Engineer: The target is the bacterial hydrolase TatD: MKYIDTHSHLYERKFKEDLADVLQRMEDKDVSAIVIGVSLETSKQAVELARNNKRVVGATIGVHPTDTNEKFEAVDYAPLLGEQVVGVGECGFDYYRSPKEDVYVHQREVFEAQVVFASENDLPLMLHVRPSKGSVDAHEDALEVLKIYQKEYGNTVRGNVHFYTSTKEIAREYVSLGFTIAFPGVITFAPDLHDVVRDVPLDMMLAETDAPYAAPVPHRGKRNEPIFVIDTIKAIADIRGEDFEQVAEQLTKNAKTVFLSDKSA

The starting minibinder is: RSSNSEEDLKILLEALADAAKEQGKDAEELAEQFAEVFAKKMAQGEDPADIMIDFYLDNGLQILKGYLDVIAMFI

Analyst: All structures and changes in binding here are computed predictions, and none is confirmed by measurement.

Engineer: What do I63V and I75Y do? In the binder's loops, Ile63 touches target Phe189, and Ile75 touches target Phe163 and Tyr213.

Analyst: Predicted binding is essentially unchanged, so the starting design stays. Val63 still meets Phe189. Tyr75 adds target Ala214 and hydrogen-bonds through its backbone to target His128 and His162, but contacts lost at binder Asp69 may offset this.

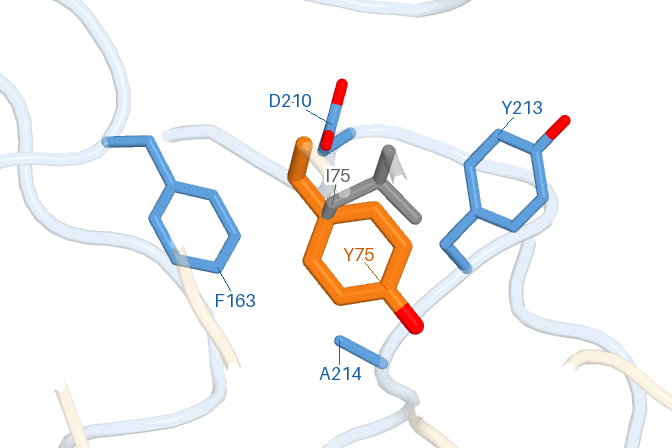
Replacement I75Y near target Phe163 and Tyr213, with the old side chain gray, the new one orange and target residues blue. Each close-up shows one of several predicted models, with close polar atoms joined by dashes; the description keeps to bonds found in a majority of the models.

Engineer: And K65R with D69N? Loop residue Lys65 touches target Asp192 and Leu193 and forms a salt bridge with Asp195. Asp69, in helix 4, touches target Tyr96 and hydrogen-bonds to Thr165.

Analyst: The pair is predicted to impair binding severely and is dropped. No reliable bound arrangement emerges, so contacts cannot explain why.

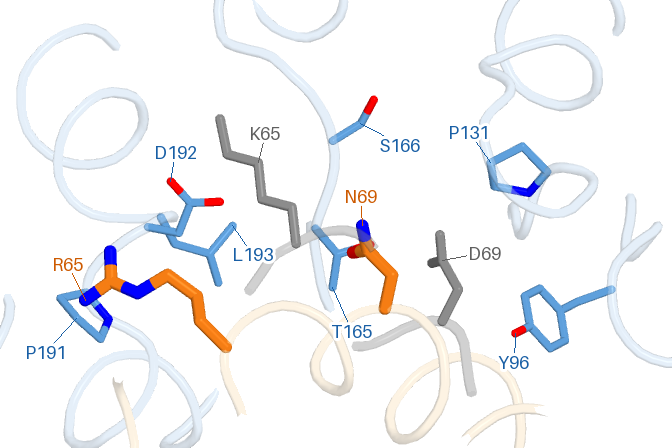
K65R and D69N laid onto the earlier pose, near target Tyr96, Thr165 and Asp192.

Engineer: What about I53Y with K65L, at that same lysine? Ile53, in helix 3, lies against target Phe189, Ala214 and Arg220.

Analyst: The predicted effect is strongly negative, and neither stays. The binder's placement is again uncertain. Tyrosine might crowd its site, and leucine cannot form a salt bridge, but neither cause is isolated.

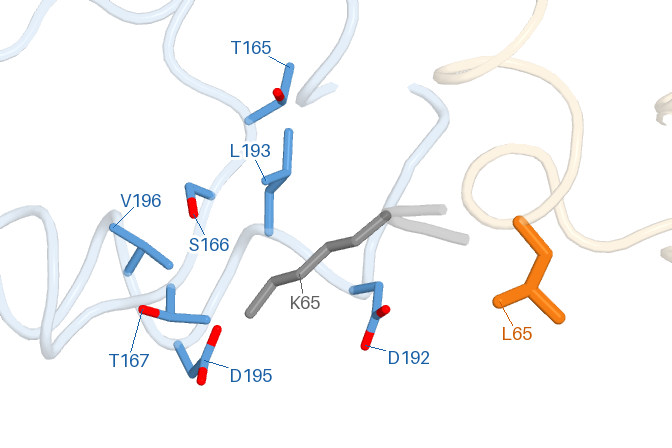
K65L laid onto the earlier pose, near target Asp192, Leu193 and Asp195.

Engineer: How do M73T and I75V fare? Met73, in helix 4, touches target Tyr96 and Arg97, while Ile75 meets Phe163 and Tyr213.

Analyst: They are predicted to improve binding greatly, giving the best design so far. Thr73 keeps both neighbors and hydrogen-bonds to target Asp94 and, through its backbone, Arg97. Val75 adds target Asp210. Binder Ile11 and Phe74 now reach target Tyr96 and Arg97, respectively. Shorter side chains may let the binder settle closer, with threonine's hydroxyl suiting the aspartate.

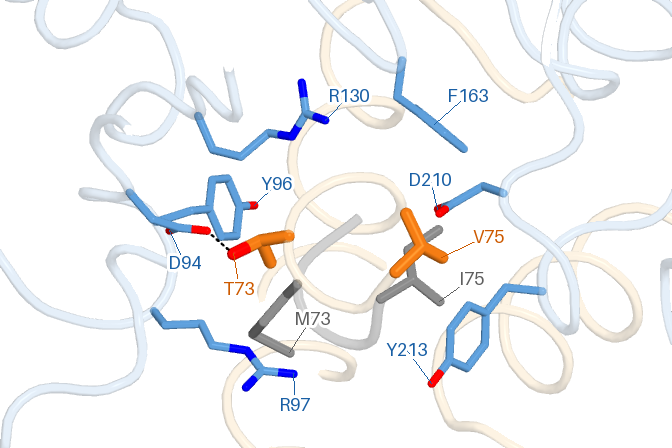
M73T and I75V among target Asp94, Tyr96, Arg97, Phe163 and Tyr213.

Engineer: What of D47H and V70A? Loop residue Asp47 pairs with target Lys14 and touches Tyr213. Val70, in helix 4, touches target Tyr96.

Analyst: The predicted effect is positive, and both join the best design so far. His47 gives up the salt bridge but keeps Tyr213, Ala70 keeps Tyr96, and binder Ile11 gains target Arg97. Histidine's ring may suit the tyrosine, or alanine may ease the fit.

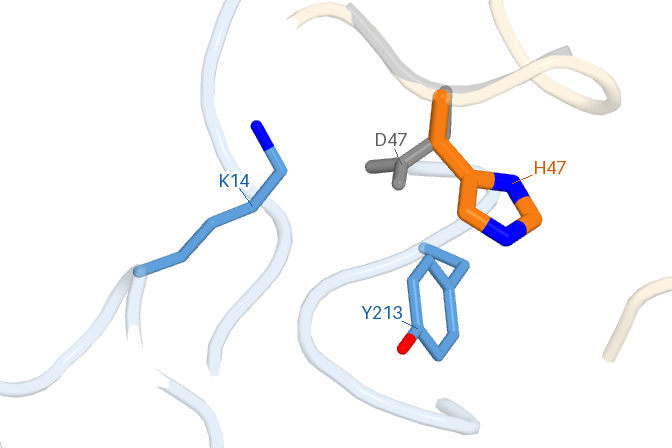
D47H beside target Lys14 and Tyr213.

Engineer: Consider L64Y and A72I. Loop residue Leu64 touches target Asp192. Ala72, in helix 4, sits against target Arg130 and Phe163, its backbone hydrogen-bonded to Arg130.

Analyst: This design is predicted to destabilize the complex greatly and is set aside. Tyr64 keeps Asp192. Ile72 reaches target Thr165 but loses the backbone bond, and binder Ile11 and Thr73 stop resting against target Arg97. The extra bulk may displace the helix.

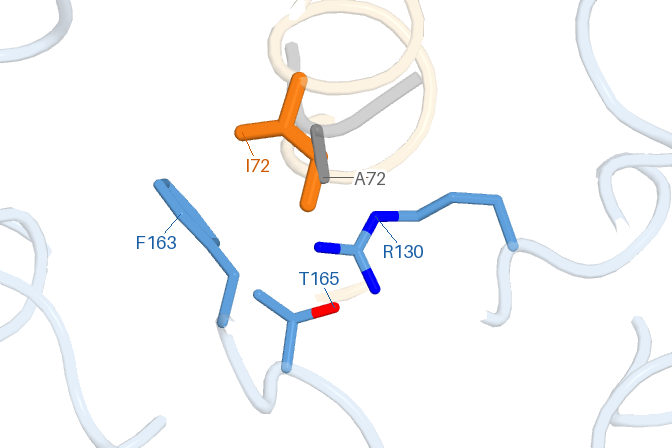
A72I beside target Arg130, Phe163 and Thr165.

Engineer: And K65P with A72G? Lys65 engages target Asp192, Leu193 and Asp195, and Ala72 meets Arg130 and Phe163.

Analyst: The predicted effect is neutral, so the best design so far stands. Pro65 retains only Asp192, suggesting the salt bridge is dispensable. Gly72 preserves the backbone bond to Arg130, while binder Ile71 takes up contact with Phe163.

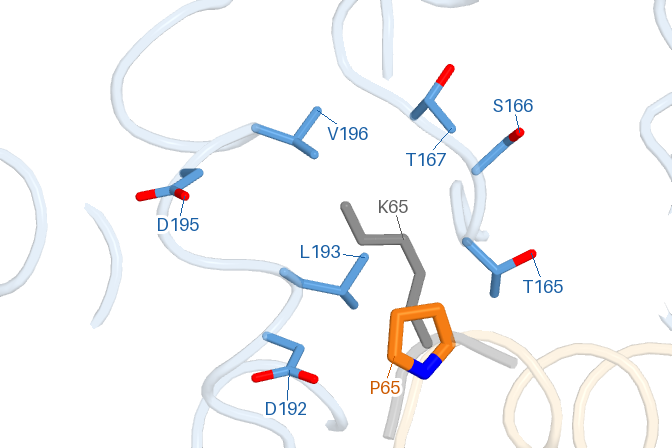
K65P near target Asp192, Leu193 and Asp195.

Engineer: What happens with D50R and V75Q? Asp50, in helix 3, forms a salt bridge with target Arg220 and hydrogen-bonds to the backbone of Ala214. Val75 touches target Phe163, Asp210 and Tyr213.

Analyst: They are predicted to impair binding sharply and are discarded. The model finds no trustworthy placement. Arg50 would plausibly repel Arg220, and polar glutamine may suit the aromatic neighbors poorly.

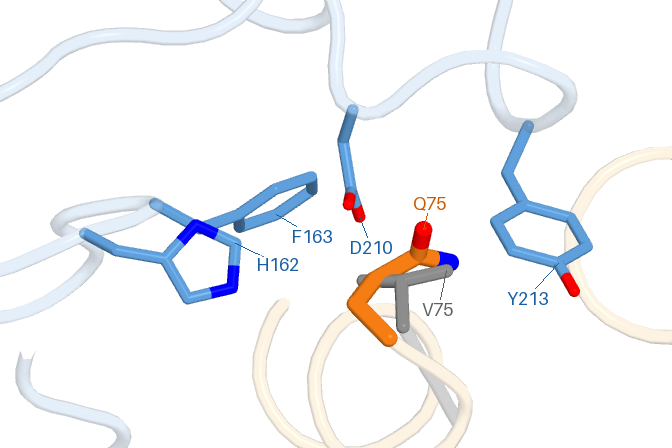
V75Q near target His162, Phe163, Asp210 and Tyr213.

Engineer: How about A70P and A72L? These helix 4 alanines face target Tyr96 and the Arg130 and Phe163 pair, respectively.

Analyst: A large negative effect is predicted, so both alanines stay. The new residues keep those neighbors, but Leu72 loses the backbone bond to Arg130, and binder Val75 leaves Phe163. Leucine may be too big, and proline may strain the helix.

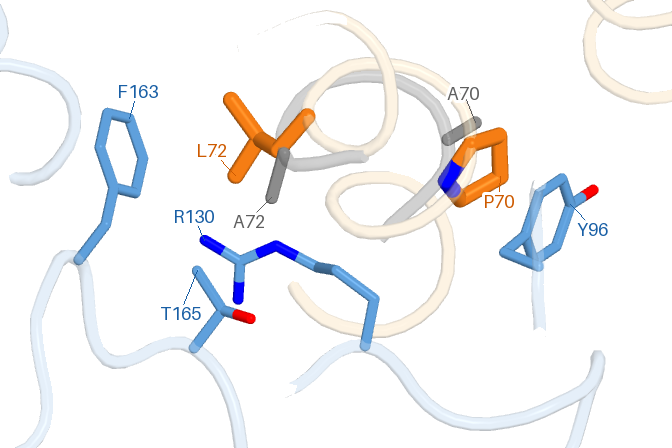
A70P and A72L near target Tyr96, Arg130 and Phe163.

Engineer: What do A70V and T73M do? Ala70 touches target Tyr96, and Thr73 touches Tyr96 and Arg97 while hydrogen-bonding to Asp94.

Analyst: Restoring these starting residues is predicted to destabilize the complex substantially, so the best design so far holds. The Asp94 bond disappears, and binder Ile11 and Phe74 lose their target contacts. This supports a role for Thr73, though Val70 could share responsibility.

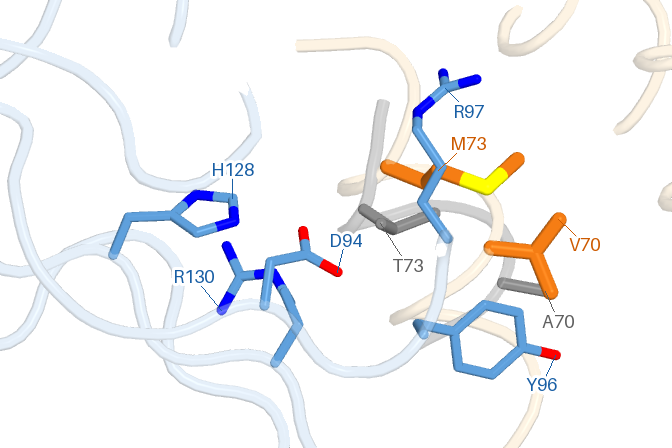
A70V and T73M near target Asp94, Tyr96 and Arg97.

Engineer: And I11W with D50Q? Ile11, in helix 1, rests against target Tyr96 and Arg97, and Asp50 holds target Ala214 and Arg220.

Analyst: The predicted effect is heavily negative, and neither is kept. Trp11 touches only Arg97. Gln50 keeps the Ala214 bond but, being neutral, loses the salt bridge. Binder Asp58 pairs with Arg220 instead, apparently without making up for the losses.

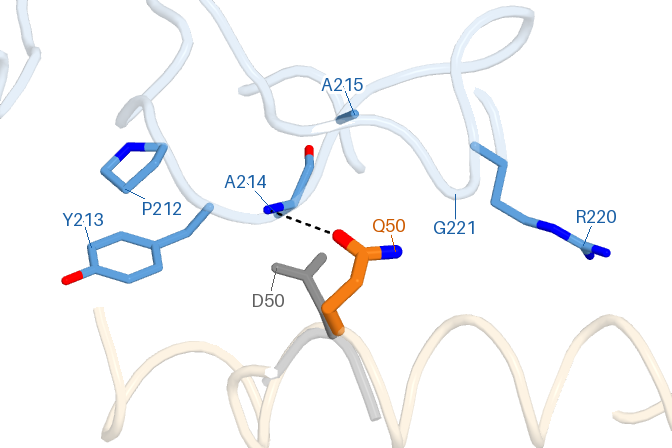
D50Q beside target Ala214 and Arg220.

Engineer: What about A72Q and V75F? Ala72 adjoins target Arg130 and Phe163, and Val75 adjoins Phe163, Asp210 and Tyr213.

Analyst: They are predicted to impair binding greatly and are left behind. Yet Gln72 keeps the backbone bond and adds hydrogen bonds to target Arg130 and Thr165, while Phe75 adds Ala214. Binder Ile11 loses target Arg97, but the contacts hardly explain the result. Crowding is possible.

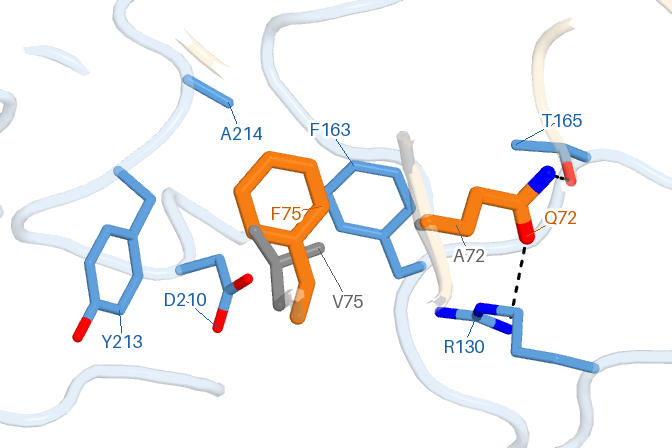
A72Q and V75F among target Arg130, Phe163, Thr165 and Tyr213.

Engineer: How do D8E and F74Y compare? Asp8, in helix 1, forms a salt bridge with target Arg97, which Phe74 in helix 4 also touches.

Analyst: Predicted binding is about level, and neither is adopted. Glu8 has no lasting target contact, Tyr74 keeps Arg97, and binder Thr73 gains hydrogen bonds to it. These shifts may balance.

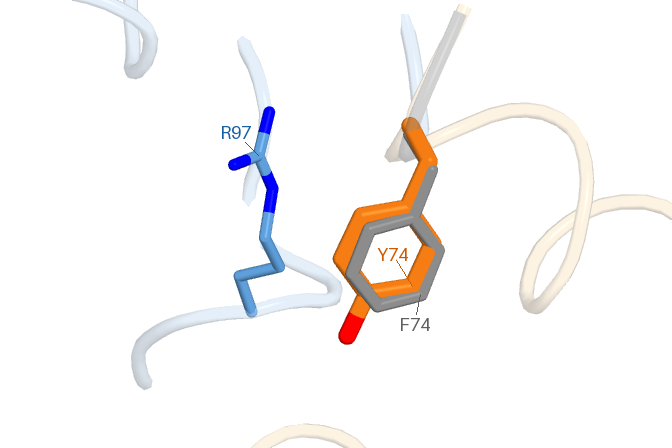
F74Y beside target Arg97.

Engineer: And E14D with K65N? Binder Glu14, in helix 1, only grazes target Lys133. Lys65 meets target Asp192, Leu193 and Asp195.

Analyst: No real change is predicted, so the best design so far remains. Asp14 forms a salt bridge with Lys133, while Asn65 keeps only Asp192, including the backbone bond. The gain may offset the loss, or both may matter little.

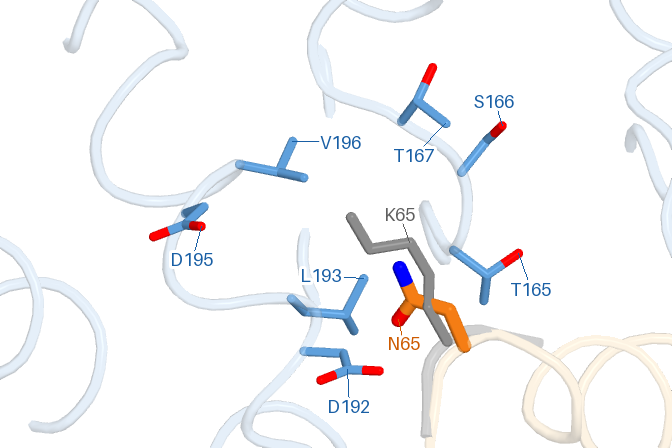
K65N near target Asp192, Leu193 and Asp195.

Engineer: What of I53L and L68N? Ile53 touches target Phe189, Ala214 and Arg220. Leu68, in helix 4, touches target Thr165, Ala190 and Leu193.

Analyst: The pair is predicted to destabilize the complex markedly and is dropped. Leu53 keeps only Phe189, Asn68 loses Ala190, and the salt bridges of binder Asp50 and Lys65 vanish. Isoleucine's shape may matter, and asparagine probably suits this largely nonpolar patch poorly.

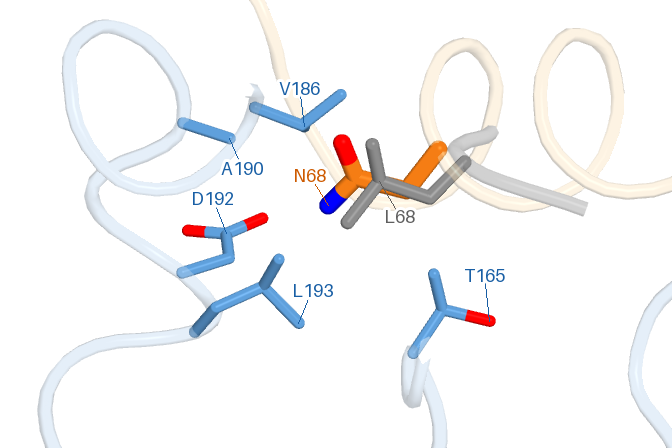
L68N near target Thr165, Ala190 and Leu193.

Engineer: And E14S with I63F? Binder Glu14 just brushes target Lys133, and Ile63 lies against target Phe189 and Ala190.

Analyst: These replacements are predicted to improve binding, and both are kept. Ser14 hydrogen-bonds to Lys133, Phe63 retains both neighbors, and binder Lys65 adds a bond to the backbone of target Asp192. Aromatic contact with Phe189 may help, though serine could equally contribute.

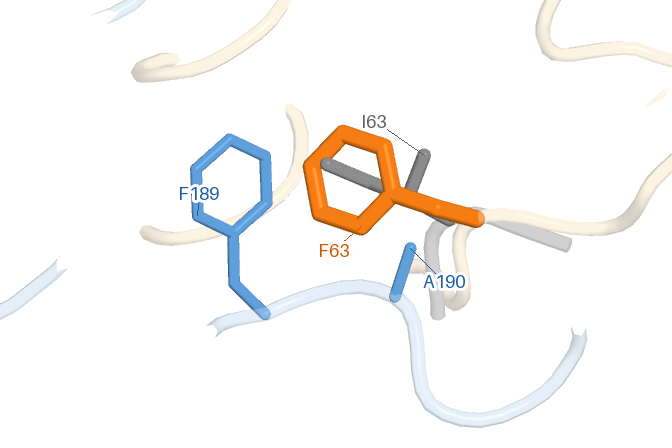
I63F beside target Phe189 and Ala190.

Engineer: Which design is best overall?

Analyst: That one, combining M73T, I75V, D47H, V70A, E14S and I63F. Its modelled interface is confident, and it is predicted to improve binding greatly over the start.

Its sequence is: RSSNSEEDLKILLSALADAAKEQGKDAEELAEQFAEVFAKKMAQGEHPADIMIDFYLDNGLQFLKGYLDAIATFV

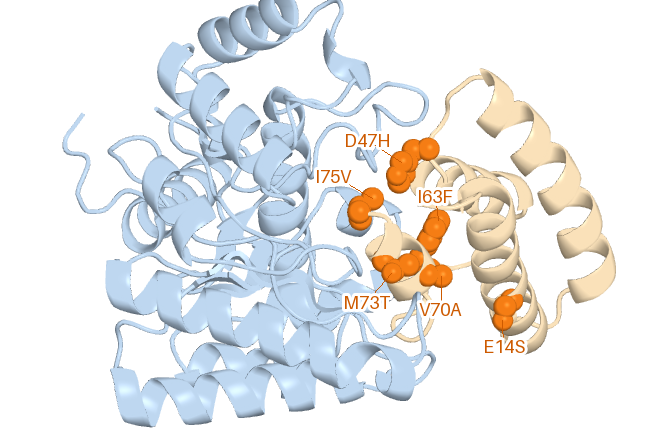
The whole final complex, with the target pale blue, the binder pale orange and side chains that differ from the start as orange spheres.

Engineer: What does this target want from a binder?

Analyst: Replacements come in pairs, so individual preferences are inferences. The predictions favor compact residues in and just after binder helix 4: alanine at 70 against target Tyr96, alanine or glycine at 72 by Arg130, threonine at 73 for Asp94, and valine at 75 between Phe163 and Tyr213.

They also favor hydrophobic binder residues: Ile11 against target Tyr96 and Arg97, Ile53 and Phe63 against Phe189, and Leu68 against Leu193. Among polar residues, binder Asp50 and Asp54 pair with target Arg220, Ser14 and Asp18 meet Lys133, and Asp69 bonds to Thr165. Binder position 65 tolerates proline or asparagine.

The predictions argue against enlarging binder position 72, removing the negative charge at 50, replacing Ile53 or making 68 polar, even when new contacts appear.